The target is an HNH domain-containing protein from a marine sediment metagenome.

Target sequence: MKSERKRLTDRLDEIILKIIRLVHKGKCQRCKKDVEGSNSQTSHIVPKGNGASWRRFDLGNIQHLCHYCHLGWWHKNILEAAAWFRDNWPHLDTYLEKYRGGKPAIIKTFEMKDLLEQYKQKLKDLKGD

Starting minibinder sequence: MKKELKKAIAAFKLAFELGIEAIRYQKKQQGNPNAPVTAKELIQLLELNKKYVDDIIEVLKKM

Computed backbone of the complex, before any changes:
Amino acid sequence: MKSERKRLTDRLDEIILKIIRLVHKGKCQRCKKDVEGSNSQTSHIVPKGNGASWRRFDLGNIQHLCHYCHLGWWHKNILEAAAWFRDNWPHLDTYLEKYRGGKPAIIKTFEMKDLLEQYKQKLKDLKGD
Amino acid sequence: MKKELKKAIAAFKLAFELGIEAIRYQKKQQGNPNAPVTAKELIQLLELNKKYVDDIIEVLKKM
Repeated sequence: MKSERKRLTDRLDEIILKIIRLVHKGKCQRCKKDVEGSNSQTSHIVPKGNGASWRRFDLGNIQHLCHYCHLGWWHKNILEAAAWFRDNWPHLDTYLEKYRGGKPAIIKTFEMKDLLEQYKQKLKDLKGD
Repeated sequence: MKKELKKAIAAFKLAFELGIEAIRYQKKQQGNPNAPVTAKELIQLLELNKKYVDDIIEVLKKM
């Protein structure tokens, strides 16, 4: 049986993918190709760690990448990927600094609930509802 | 058509808000949390979000 925090984490991960996919119009941010299904993935600029944390759920710390650009490029060529990101999205470099070198700040359960409600509204807006 | 416009505007709003949040965080880290966003910062942010603006314009042209 999943804990409440695990259920909220799964819900937040799921809604975040939906949001970031819509913001980027279903396209991989790096290769610009249309992606669908399991090929549509979230990629964290600063790694999320294993648990629930503020940086795991921070939309500014998240990219929409296809499977290859996520696992074949970003993870295998991290220095190249970081340089590309700085050249193509300089303000997001602030997120690298925001979380660089630190341990993930733990998000409290009530904060996860609040964030989930906020993201439900963002998703609704992105769907035109 | 109104739904497509709402979607395009929402995407721009979120992308722009994330950019502003990054700028504000940078100012906070520099010890100037109340410093206003400069014209140079806004120009750079708008240039980065050009694709979202173009999408809005394209939708409007179809209406």

All structures and changes in binding described here are predictions, made by computational assessment of modelled interfaces rather than by measurement.

The first mutant, Q44M, probably impairs binding relative to the starting design, which serves as the template until a mutant improves on it. The change replaces a polar amide in the binder's second helix with a flexible, hydrophobic thioether. Neither sequence can be placed reliably on the target, so the result cannot be traced to any contact.

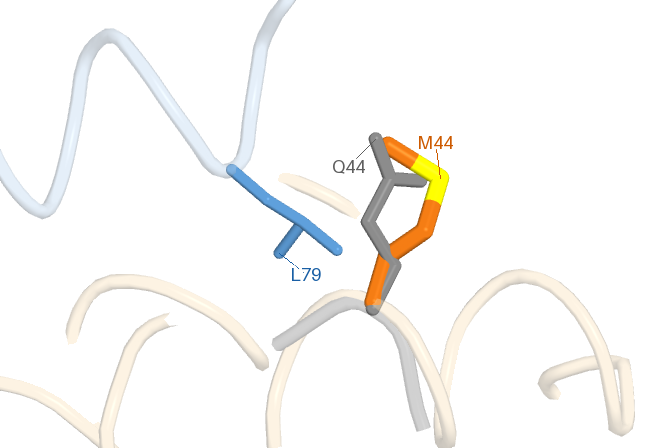
Q44M near target Leu79, with the old binder laid onto the new pose, the old side chain in gray, the new one in orange and the target's residues in blue. Only one of the repeated predictions is pictured each time, with dashes for its possible hydrogen bonds; the text counts only contacts that most of the models share.

Upon L45N, at the next position of the same helix, the complex is predicted to form less readily. Asparagine is more polar than leucine and less inclined to form a helix, which could be a cost to the binder itself. The binding mode remains uncertain, however, and offers no explanation at the interface.

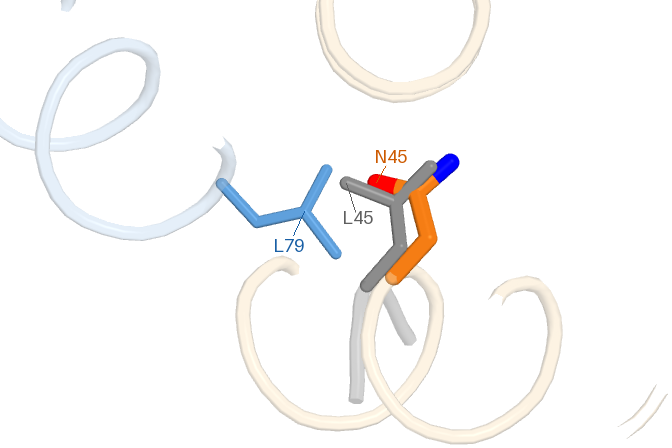
L45N near target Leu79, with the old binder laid onto the new pose.

The K6L mutant is expected to underperform the template in binding. It exchanges a positive charge near the start of the first helix for a hydrophobic side chain. Such a group can help when it has a complementary surface to bury, but no dependable arrangement of the two proteins emerges here.

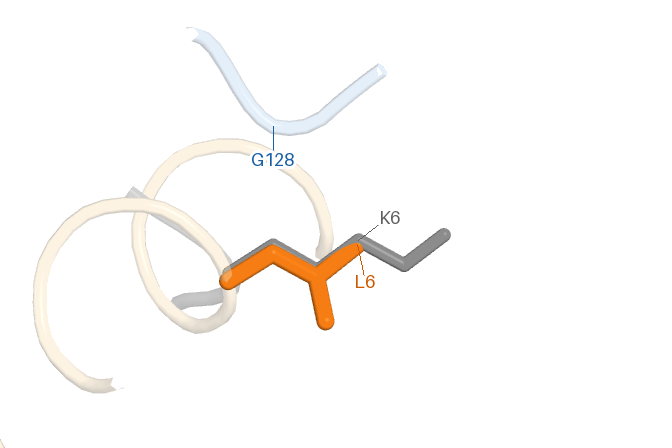
K6L, shown with target Gly128.

L48F, when placed in the template, shifts predicted binding unfavorably. This second-helix position stays hydrophobic but acquires a larger, flat aromatic ring. With the binder's location unresolved before and after, it is not possible to say what either side chain touches.

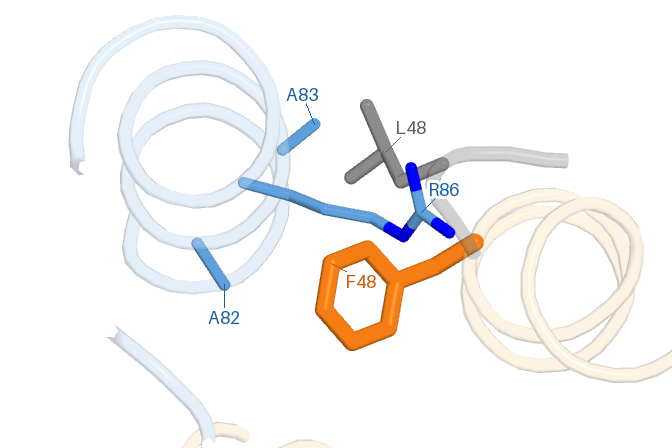
L48F with target Ala82, Ala83 and Arg86, the old binder laid onto the new pose.

The computed verdict on L14Y is reduced binding. Tyrosine brings both bulk and a hydroxyl to the middle of the first helix, where leucine offers only an aliphatic surface. Again the complex is too poorly defined for contacts to account for the difference.

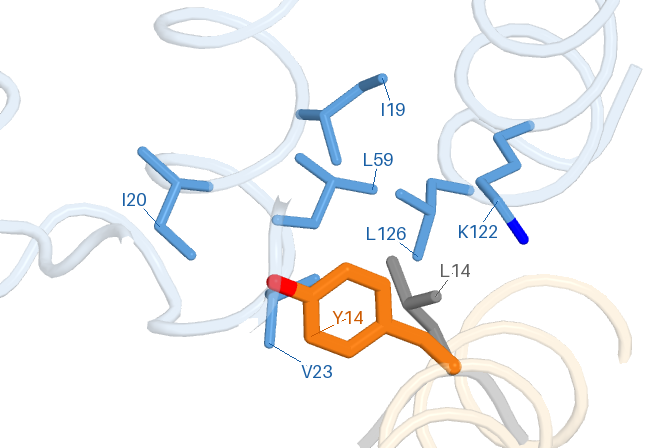
L14Y among target Ile19, Ile20, Val23, Leu59, Lys122 and Leu126.

The double change K7D/A10Y probably weakens binding. It reverses a charge in the first helix and, about one turn along, replaces a methyl group with a large ring. The two effects cannot be separated, and the binder still lacks a trustworthy position on the target.

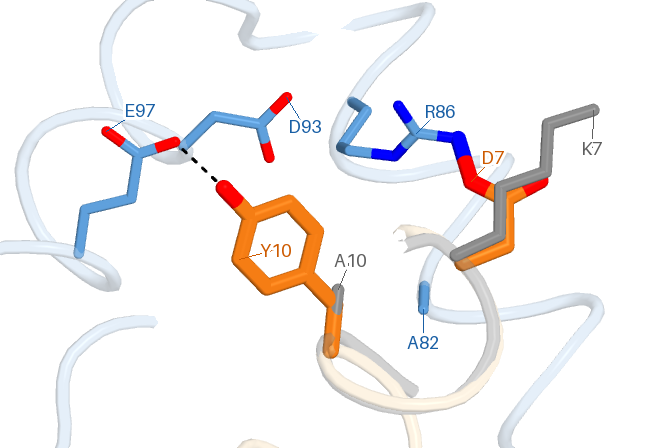
K7D/A10Y with target Ala82, Arg86, Asp93 and Glu97, the old binder laid onto the new pose.

With L18I/Y52A, the modelled complex forms less readily. In the first helix, isoleucine moves the side-chain branch closer to the backbone, while in the second, alanine removes an aromatic ring and its hydroxyl. Either could matter, but the docking is too uncertain to implicate one of them.

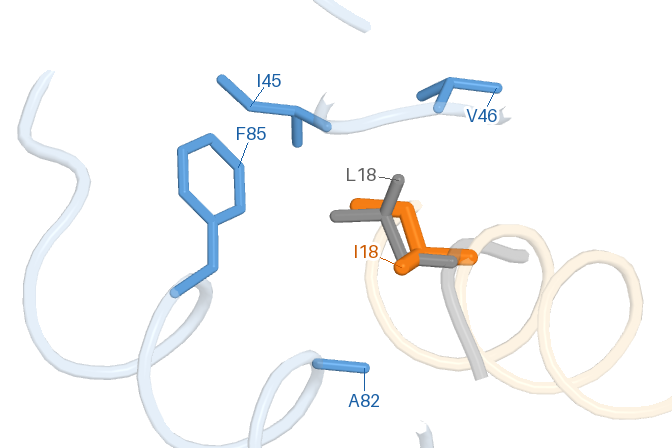
The L18I change with target Ile45, Val46, Ala82 and Phe85, the old binder laid onto the new pose.

Predicted binding of the L18F mutant falls short of the template's. Here position 18 changes alone, gaining size while remaining hydrophobic. The added aromatic surface does not settle the binder onto a site, and no contact can be offered as the cause.

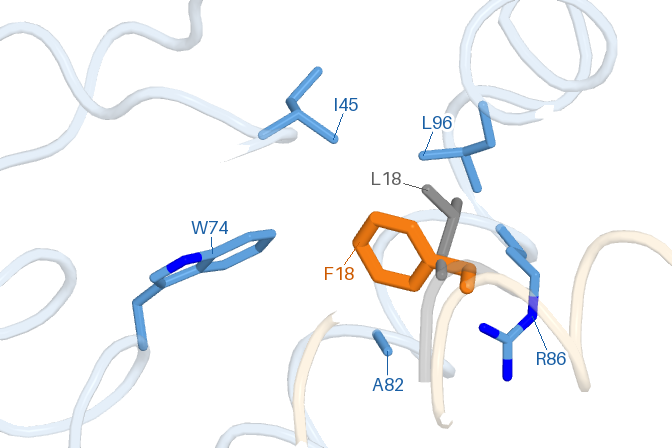
L18F with target Ile45, Trp74, Ala82, Arg86 and Leu96, the old binder laid onto the new pose.

Introducing K51A into the second helix produces a large, favorable shift in predicted binding. The binder now adopts a defined position, although Ala51 itself makes no persistent contact with the target. The benefit therefore seems to come from removing the lysine. Position 51 lies near the target's His24 and Lys25, where a long, positively charged side chain may be repelled or awkward to accommodate. This is an inference, since the placement of the original lysine is unknown. K51A becomes the template.

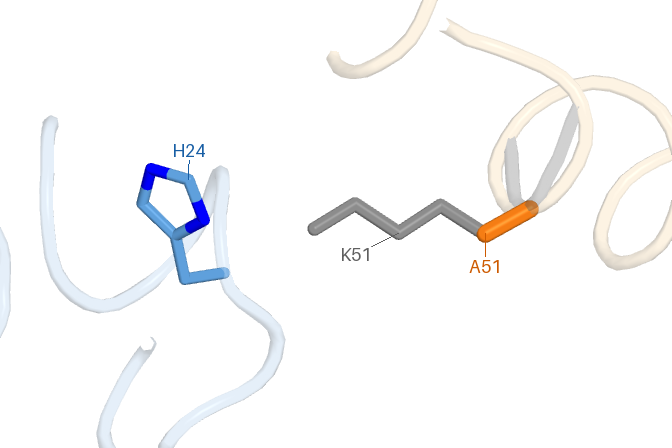
K51A, shown with target His24.

For K40E/A51E, the computed verdict is improved binding. Where alanine has no lasting partner, Glu51 lies against Lys25, in a loop of the target, and forms a salt bridge with it. The binder's Gln44 also gains a hydrogen bond to target His91. Position 40, also in the second helix, stays clear of the interface as either lysine or glutamate. The order of preference at position 51, from positive to neutral to negative, fits an attraction to Lys25, but Glu40 also makes the binder more negative and its share cannot be separated. Both changes are carried forward.

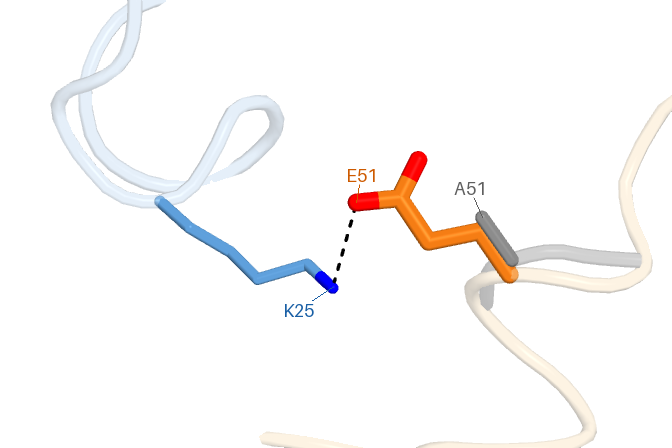
The A51E change, shown with target Lys25.

Y52P probably impairs binding. In the template, Tyr52 of the second helix rests against target Val23 and hydrogen-bonds to its backbone, whereas proline keeps neither interaction. Proline also lacks the amide hydrogen needed within a helix, so it may distort the binder.

The wider contacts suggest that the binder shifts. Its Leu14 leaves target Val23, its Leu18 moves from target Leu59 to Leu92, and its Lys3 loses a salt bridge to target Asp129. New contacts from binder Tyr25 to target Glu97 and from binder Leu45 to target His91 evidently do not compensate, and the template is retained.

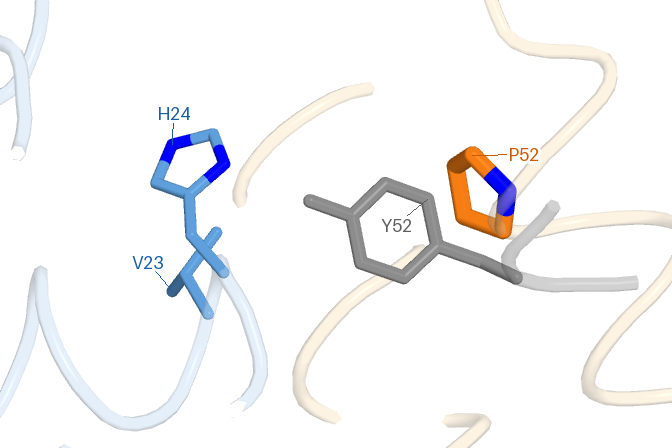
Y52P, shown with target Val23 and His24.

Upon A15Q, the complex is expected to form more readily. Ala15, in the first helix, has no consistent contact with the target, but the longer glutamine reaches Val23. At the same time, the binder's Tyr52 gains a hydrogen bond to target His24. Glutamine can lay its methylene groups against a hydrophobic residue while leaving its amide accessible to water, which plausibly suits this end of a target helix, where valine adjoins histidine. The gain may reflect the added packing, a better-seated tyrosine, or both. A15Q joins the template.

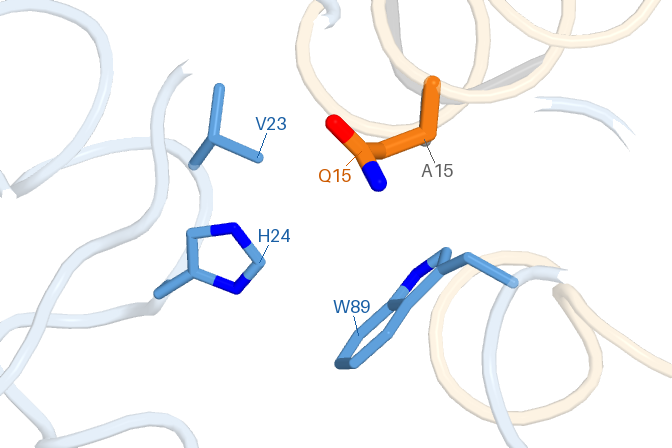
A15Q with target Val23, His24 and Trp89.

The K3A mutant parallels the template in predicted binding. Lys3, at the beginning of the first helix, lies against Gly128 in the target's C-terminal tail. Alanine only grazes that residue, but the binder's Lys7 picks up a contact with it. The long side chain at position 3 thus appears dispensable, perhaps because a neighbor can cover the same surface. With no advantage to the change, Lys3 stays.

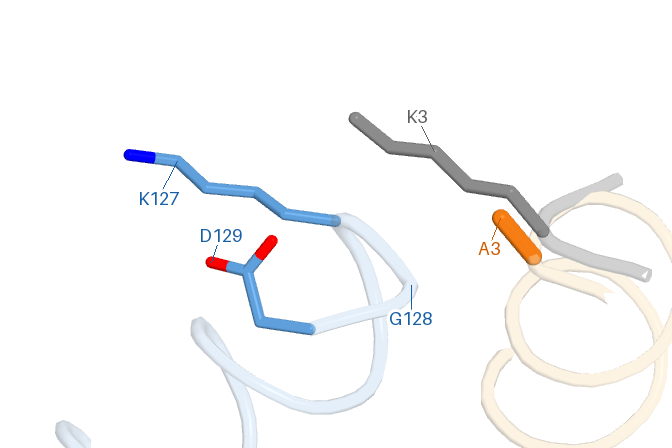
K3A with target Lys127, Gly128 and Asp129.

Q44M, placed this time in the current template, leaves predicted binding about where it is. Methionine cannot reproduce the hydrogen bond from Gln44 to target His91 and only brushes that residue. The binder's Gln26 also loses its hydrogen bond to His91, and its Ala22 loses contact with target Leu92. These losses do not explain the neutral result, but they suggest that the hydrogen bonds to His91 are not individually decisive. The same change is unfavorable in the starting design, a reminder that an outcome depends on the sequence in which it is tested. Gln44 is kept.

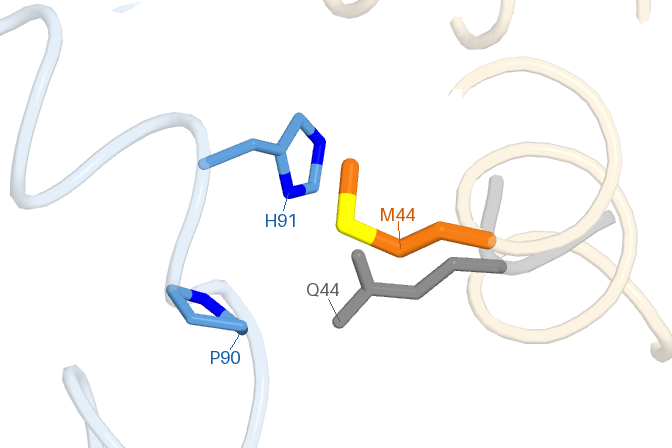
Q44M, shown with target Pro90 and His91.

The verdict on L18Q/E51W is a large reduction in predicted binding. Leu18 sits against the target's loop residues Leu59 and Gly60, whereas glutamine keeps only Leu59 and brings a polar amide to a nonpolar patch. Trp51 spreads across target His24, Lys25 and Lys27, touching more of the surface than glutamate does, but it cannot form the salt bridge to Lys25. Poorer hydrophobic packing and the loss of charge pairing are both plausible causes, and this mutant cannot distinguish between them. It does show that the tryptophan's broader contact is not enough to rescue the pair.

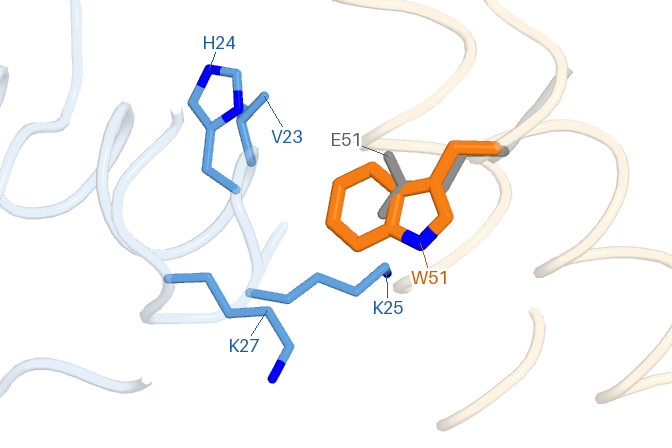
The E51W change with target Val23, His24, Lys25 and Lys27.

E47K probably makes little or no difference to binding. Neither glutamate nor lysine at this second-helix position engages the target in a sustained way. That a full charge reversal is tolerated only a turn from Glu51 suggests that the location of a charge matters more here than the binder's net charge. The template keeps Glu47.

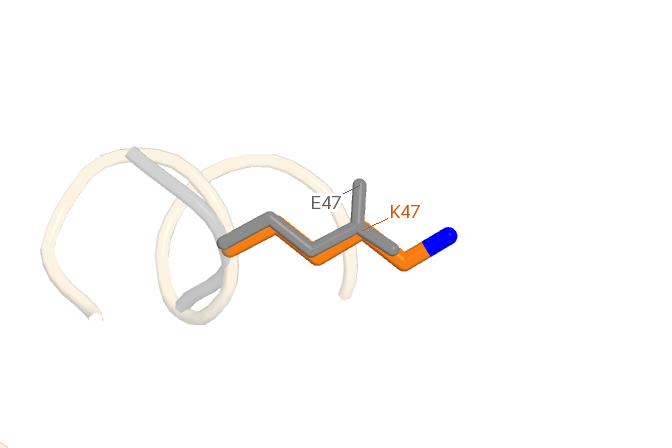
E47K, with no target residue close enough to be drawn.

When Y52P is tested again, now alongside Gln15, the modelled complex forms far less readily. In this template Tyr52 hydrogen-bonds to target His24 in addition to packing against Val23 and bonding to its backbone, and proline forfeits all of this. The penalty is greater than before, consistent with the tyrosine having more to lose, although damage to the helix may contribute in both cases. Tyr52 is retained.

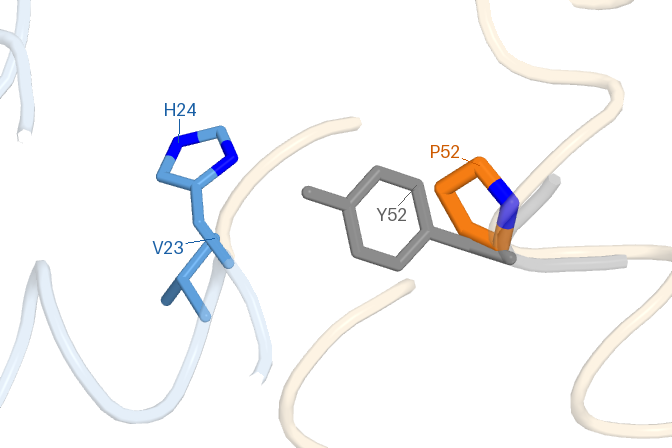
Y52P in the Gln15 template, shown with target Val23 and His24.

The K7F mutant is predicted to bind less well than the template. Lys7 of the first helix lies along target Lys127, whereas phenylalanine contacts the target's Leu22 and Leu126 instead, and the binder's Lys3 loses its contact with target Gly128. An aromatic ring beside leucines looks chemically reasonable, and the Lys3 contact is dispensable in K3A, so the contacts do not fully explain the decline. One possibility is that the rigid ring seats this end of the helix less well than a flexible lysine does.

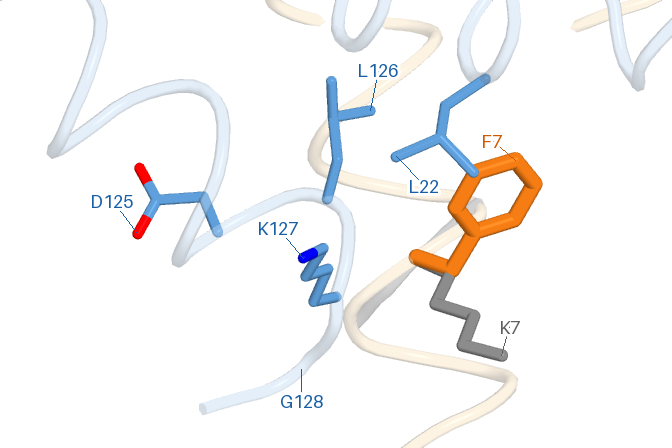
K7F with target Leu22, Asp125, Leu126, Lys127 and Gly128.

The best design overall is therefore A15Q/K40E/K51E, with position 51 having passed through alanine. It has a confidently modelled interface and far better predicted binding than the starting design.

Final sequence: MKKELKKAIAAFKLQFELGIEAIRYQKKQQGNPNAPVTAEELIQLLELNKEYVDDIIEVLKKM

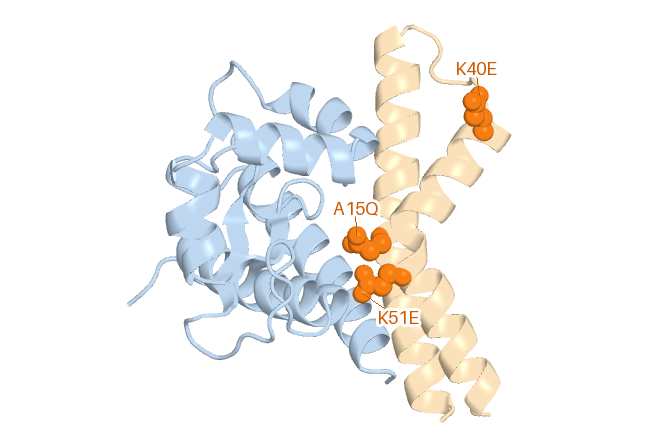
The whole final complex, with the target in pale blue, the binder in pale orange and the side chains that differ from the start as orange spheres.

Taken together, the predictions favor a binder that closely matches the target's Val23, His24 and Lys25. Position 52 is best served, among the residues tried, by tyrosine, which combines a ring for packing with a hydroxyl for hydrogen bonding. Leu14 and a glutamine at position 15 complete the packing around Val23. Position 51 favors an acidic side chain that can pair with Lys25, which the binder's Asp55 also engages. Beside this site, the aliphatic Leu18 covers target Leu59 and Gly60.

The rest of the modelled interface is less thoroughly tested. The binder's Ala22, Ile23, Tyr25 and Leu48 supply largely nonpolar packing against the target helix running from Pro90 to Lys98. Its Gln26 and Gln44 add hydrogen bonds to target His91, although methionine is tolerated at position 44. The binder's Lys3, Lys6, Lys7 and Ala10 meet the target from Asp125 to Gly128, where position 7 prefers lysine to phenylalanine and position 3 accepts alanine. Position 47, away from the interface, accepts either charge.

The predictions argue most strongly against lysine at position 51, proline at position 52, and the combination of glutamine at 18 with tryptophan at 51. None of the mutants that introduce an aromatic side chain improves predicted binding, and the gains come instead with a removed lysine, a matched charge and a modest extension toward target Val23.